Researcher: The binder covers a largely helical, hydrophobic surface, with a few charged side chains, on an NR LBD domain-containing protein from Strongyloidea.

The target is: MLYPLNFTSIRHVLEDPSVLDGKRTEMRYDSFREVEPSELQAIAHRNLISAIDWVDHLFDIMDIQNLDDKIATVKHCFAPLMVFCFSVITAKNTNKHDIVTLCNYGYVRRDCDVRWNEPYHFGNRLAERALDELISPFRRMNIKEEEAALMKAIIIANPCKLSGLPT

The starting 66-residue minibinder is: MSEREEYKEQFKERSENGELIVELLDELLELRGDDDDDDVELLKILFQLSFENRDAIIKSFSPIFS

Backbone model:
């Protein structure tokens, strides 16, 4: 049974990435079913594994060894990285204006926050705003894979030290 | 001063990785050509949307972040 990672688990994974051997299952965005709220924790867990690996890899490239900085970076970049990733993938994999694709063959609807109760994620109009403010522009600009990779690196490299919101 | 140059100065001042981020923004400009400010604007929107929704996003992962 796979359980969510915690702060201690993030540290252990960064110290020994092999603890996740067999848990880096393929992330699939061919969205043929609507996600049940009970699946959100597993979806988020898979995205966290990916975020940990990206941060670890980027820090190795930058020759930065500080483990506390890596942990802080994972914690701070997770939300924007997850929102970015599902937005880009949705823009590239579907023309529908009312769904957001996730990594487990599933999707959520634009109005899922109205249909779901606490404690479920997406309840703060996140799906609606991602569709209107990120996905729609990413479709219009026809964002390329190389461009998306650079934007991911920017998201990871700076989120923990930026003291003000960009305007 | 352009929005991109202001954004680069913000990163240089506030981030240990500022020089890397400036290089990445310059590479992004070369990929986009004349539409360089679109990518900067989308990053601003992403960070603001993510900050505004951070608590909602984190609720699904409470055991992880608590």

Modeller: Every structure and effect on binding here comes from computation, not experiment. Mutations are always in the binder, and the residues they contact are the target's.

Researcher: R14 in helix 1 grazes the target loop around K161, and I64 in helix 3 rests on L48. Should R14→M + I64→E be avoided?

Modeller: Not necessarily; the prediction is neutral, so the starting design stays. M14 also just grazes the loop and E64 has no steady partner, suggesting that the L48 contact matters little in this pose.

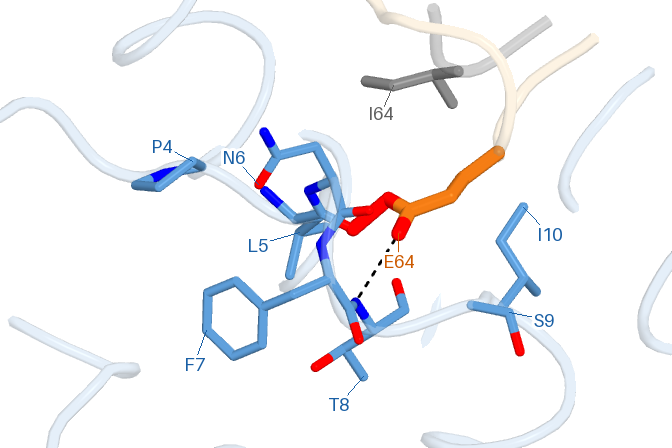
I64→E near target L5 and F7, with the old side chain gray, the new one orange and target residues blue. Dashes in these pictures mark polar contacts in a single prediction; the text goes by what most predictions agree on, which may be fewer bonds.

Researcher: L46 sits among target P80, V83, F84, L134 and I155, and S50 touches P80. True or false: L46→V + S50→F would outperform the start.

Modeller: False, a predicted tie. The binder shifts, with V46 on M151 and F50 on I155. New contacts, including hydrogen bonds to target R129 and H76, may offset those lost.

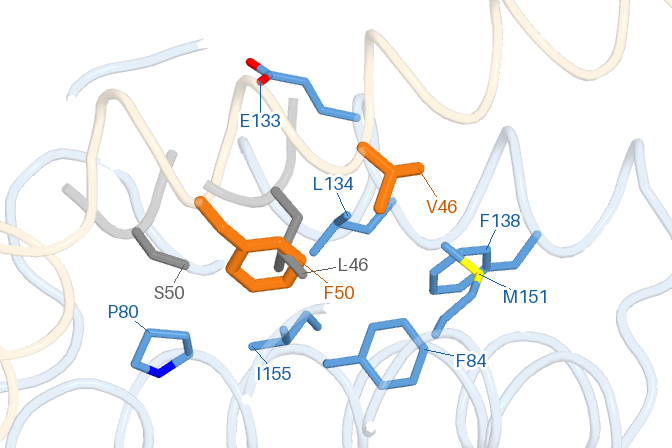
L46→V + S50→F with target P80, M151 and I155.

Researcher: D39 lies near the like-charged target E147, and I57 touches A79 and L126. What is expected of D39→N + I57→M?

Modeller: Probably unchanged binding. N39 removes the repulsion and M57 meets A79, M82 and H121, without net benefit.

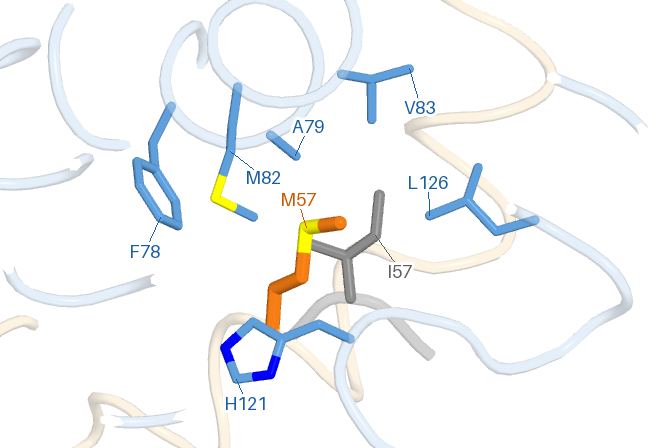
I57→M with target A79, M82, H121 and L126.

Researcher: Neither Y7 in helix 1 nor E16 in the following loop has a steady partner. Does Y7→L + E16→K sacrifice binding strength?

Modeller: No, predicted strength is preserved. L7 reaches target L165, apparently adding little, and K16 stays unengaged.

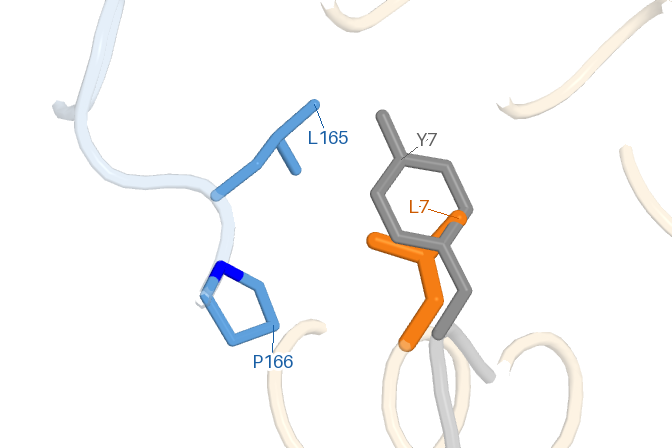
Y7→L with target L165 and P166.

Researcher: K59 in helix 3 makes no lasting target contact. Is K59→R likely to reinforce the interaction?

Modeller: Yes, it is predicted to, and this becomes the best design so far. R59 has no steady partner either. Binder S50 gains target A79 and binder F61 gains L48, but the contacts offer no direct explanation.

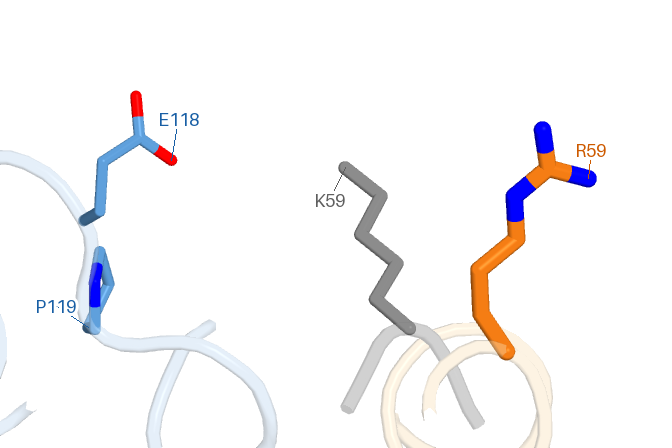
K59→R with target E118 and P119.

Researcher: A56 brushes target Y120 and H121, while F65 lies against L48, K75 and F78. True or false: A56→L + F65→E changes binding very little.

Modeller: False; modelled binding deteriorates. L56 settles on Y120 and G123, but E65 loses the ring's contacts. A charge probably suits that largely nonpolar patch poorly, though neither mutation is isolated.

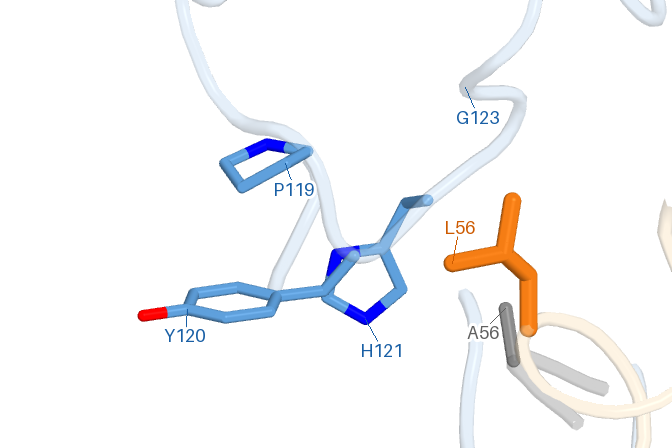
A56→L with target Y120, H121 and G123.

Researcher: L49, midway along helix 3, touches target L126, R129 and L134. Should L49→I be avoided?

Modeller: Yes, predicted binding drops. I49 keeps R129 and L134 but loses L126, perhaps because branching nearer the backbone changes its reach.

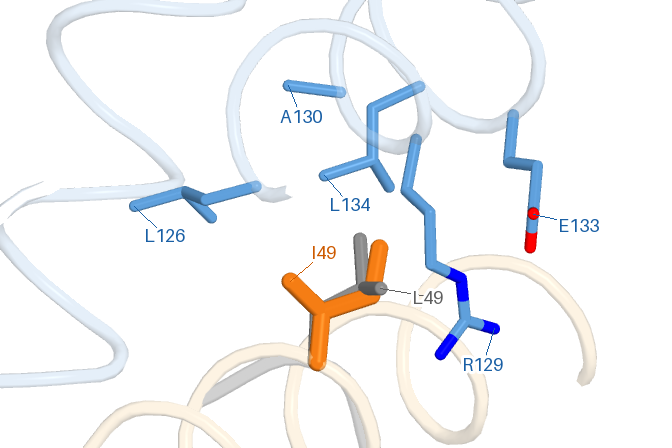
L49→I with target L126, R129 and L134.

Researcher: I21 in helix 2 meets target A157 and N158, while K44 has no steady partner. True or false: I21→T + K44→R would outperform the best design so far.

Modeller: False, it is predicted to underperform badly, with no reliable placement on the target. I suspect the smaller, polar threonine weakens hydrophobic packing, but R44 may contribute.

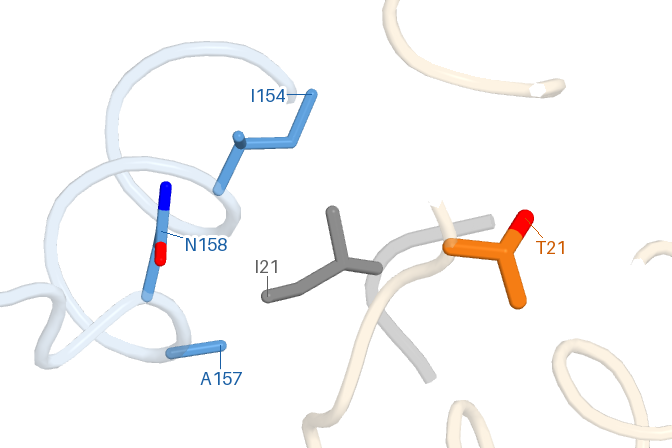
I21→T laid onto the earlier design's pose, with target I154, A157 and N158.

Researcher: F11 in helix 1 touches target N158, and F61 covers A44, H45, L48 and F78. What is expected of F11→Y + F61→I?

Modeller: Probably unchanged binding. Y11 adds a hydrogen bond to N158 and touches L162. I61 keeps the same partners, so a ring seems dispensable there in this pose.

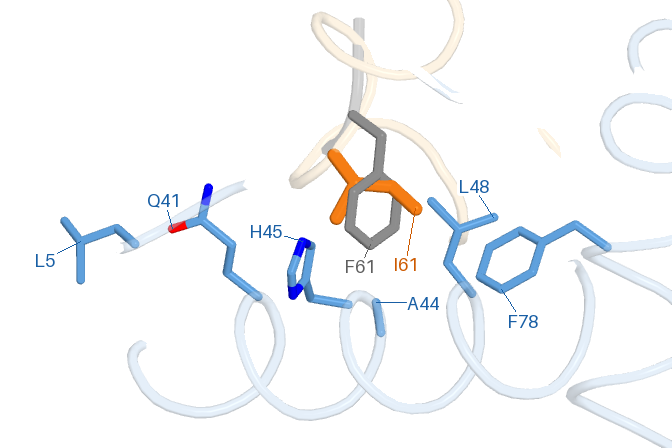
F61→I with target A44, H45, L48 and F78.

Researcher: Does F65→M, replacing the ring against target L48, K75 and F78, sacrifice strength?

Modeller: Yes, computed strength falls. M65 retains only K75. As with glutamate, L48 and F78 are lost, suggesting that this patch favors a broad ring over even a flexible hydrophobic chain.

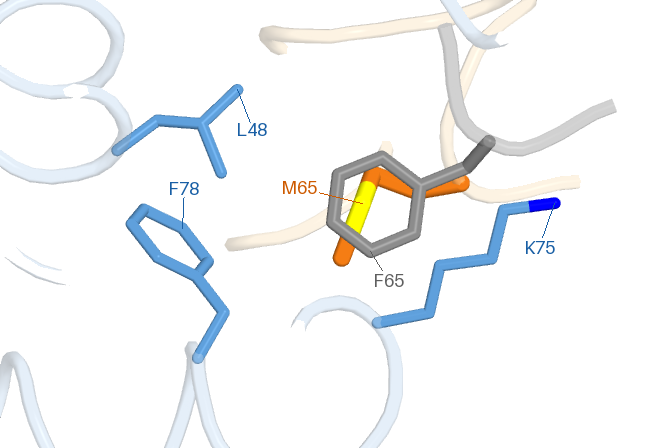
F65→M with target L48, K75 and F78.

Researcher: L28 in helix 2 touches target E147, L150 and M151; L42 in helix 3 touches L134, P137, F138 and M141. Is L28→F + L42→V likely to reinforce the interaction?

Modeller: Yes, by prediction, and both mutations carry forward. F28 keeps the same partners, while V42 keeps F138 and M141. A larger side chain paired with a smaller one may fit better, but their effects cannot be separated.

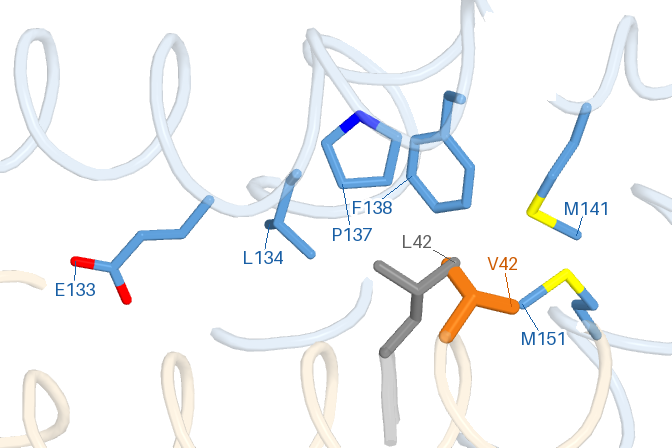
L42→V with target L134, P137, F138 and M141.

Researcher: D38 forms a salt bridge with target R140, and I57 touches A79 and L126. True or false: D38→T + I57→Y changes binding very little.

Modeller: False; predicted binding improves, making this the best design so far. The binder repositions, with T38 on M141 and Y57 across A79, P80, V83 and L126. The ring may cover that nonpolar patch more fully, though either mutation could be responsible.

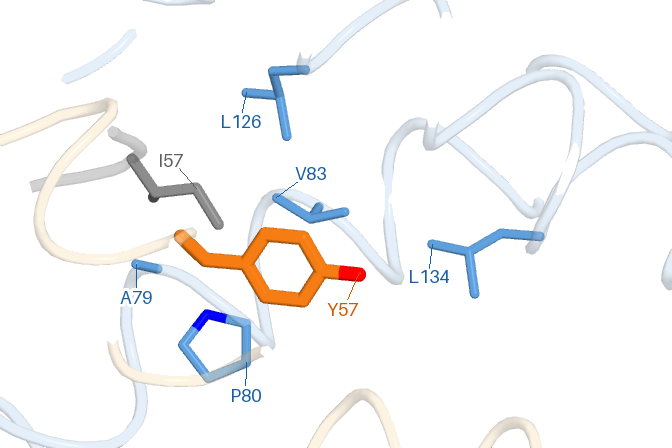
I57→Y with target A79, P80, V83 and L126.

Researcher: L46 now touches target M151 and I154. I64 meets Q41, A44 and H121, with a backbone hydrogen bond to Q41. Should L46→I + I64→E be avoided?

Modeller: Yes, predicted binding drops sharply. The pose changes, I46 moves to P80, F84, L134 and I155, and E64 has no stable contact. Glutamate was tolerated earlier, but position 64 may now have more to lose.

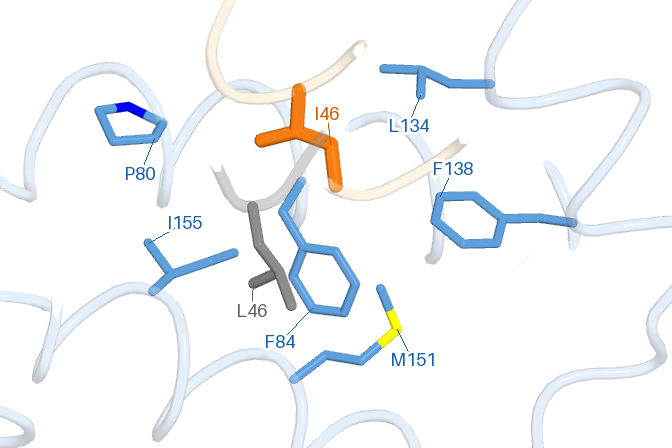
L46→I with target P80, F84, L134 and I155, the old binder laid onto the new pose.

Researcher: R14 has no steady partner, and S60 hydrogen-bonds to the backbone of target G123. True or false: R14→M + S60→T would outperform the best design so far.

Modeller: False, it is predicted to do far worse. In a shifted pose, M14 skims K161, and T60 skims Q41 and H121. M14 appeared in a neutral variant earlier, so the lost G123 bond is the likelier cause.

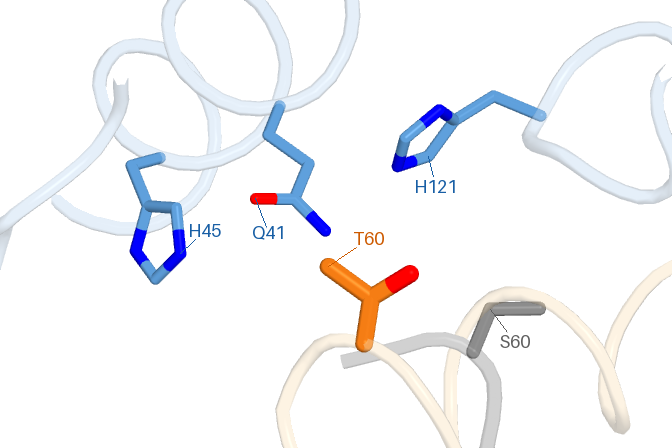
S60→T with target Q41 and H121, the old binder laid onto the new pose.

Researcher: What is expected of S60→T + I64→E, which alters both the partner of target G123 and the side chain against Q41, A44 and H121?

Modeller: Probably much diminished binding. The binder moves, T60 hydrogen-bonds to Q41 and H121, and E64 touches H45. These contacts apparently cannot replace the original bond and hydrophobic packing.

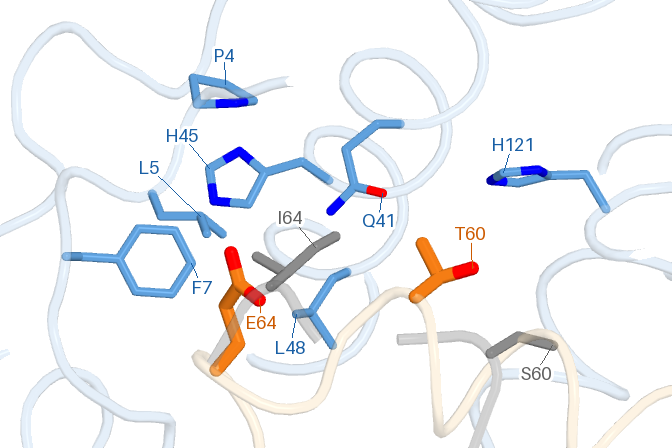
S60→T + I64→E with target Q41, H45 and H121, the old binder laid onto the new pose.

Researcher: In helix 2, I21 touches target I154, A157 and N158, and L31 lies against E146 and E147. Is I21→A + L31→R likely to reinforce the interaction?

Modeller: No, it is predicted to undermine it severely. R31 gains a salt bridge to E146, but the pose shifts, A21 hardly reaches A157, and binder N17 loses its hydrogen bond there. As with threonine, shrinking position 21 is a plausible but unisolated cause.

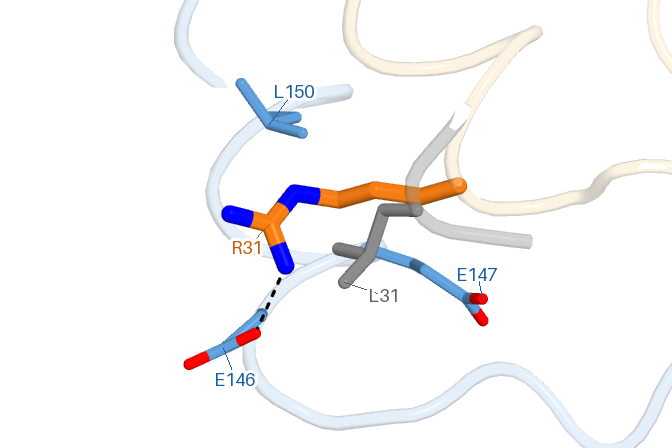
L31→R with target E146, E147 and L150.

Researcher: D39, early in helix 3, now lacks a steady partner. True or false: D39→P changes binding very little.

Modeller: True, as modelled, although the pose shifts. P39 is also unengaged, and a helix's first turn often tolerates proline.

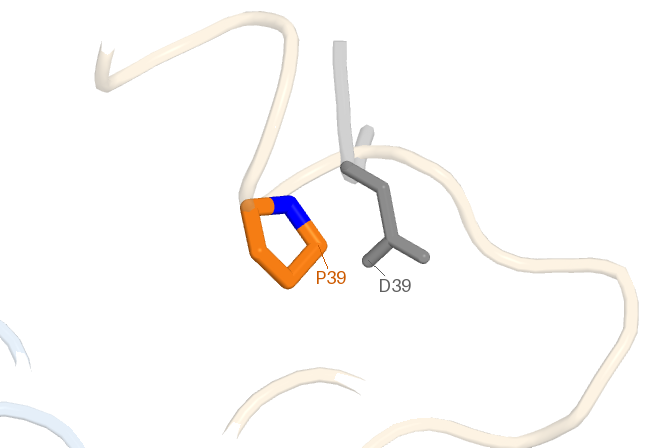
D39→P, the old binder laid onto the new pose, with no target residue close enough to draw.

Researcher: S50 only brushes target N158. Does S50→G sacrifice strength?

Modeller: Yes, predicted strength falls steeply. The binder shifts, leaving G50 scarcely touching A79 and P80. Contacts explain little here; glycine may loosen the middle of helix 3, which the earlier phenylalanine would not.

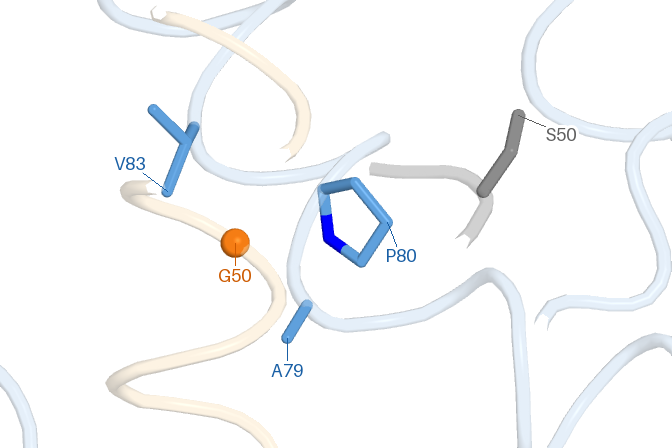
S50→G with target A79, P80 and V83, the old binder laid onto the new pose.

Researcher: Which design is best overall?

Modeller: The one carrying L28→F + D38→T + L42→V + I57→Y + K59→R. It is predicted to bind far better than the start, with a confidently modelled interface.

Its sequence is: MSEREEYKEQFKERSENGELIVELLDEFLELRGDDDDTDVEVLKILFQLSFENRDAYIRSFSPIFS

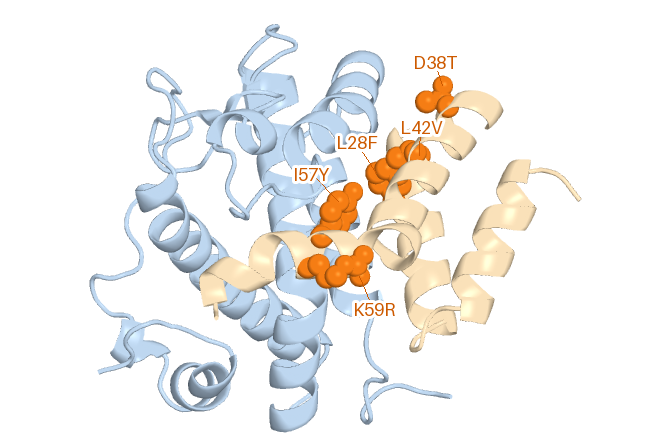
The final complex, target pale blue and binder pale orange, with side chains that differ from the start as orange spheres.

Researcher: What does this target want from a binder?

Modeller: The predictions favor hydrophobic faces on helices 2 and 3. On helix 2, binder I21, L24 and F28 cover the target from E147 to N158, while binder R32 pairs with E147. On helix 3, compact T38 and V42 meet target M141, leucine suits position 49, and Y57 spans the patch around P80. Hydrophobic F61 and I64 and an aromatic ring at 65 cover the region around target A44, L48 and F78. Serine at 60 supplies a hydrogen bond, and arginine at 59 is favored for unclear reasons.

The predictions disfavor isoleucine at 49, glycine at 50 and losing the ring at 65. On the weaker evidence of paired mutations, they also disfavor a smaller residue at 21, threonine at 60 and, in the final pose, glutamate at 64.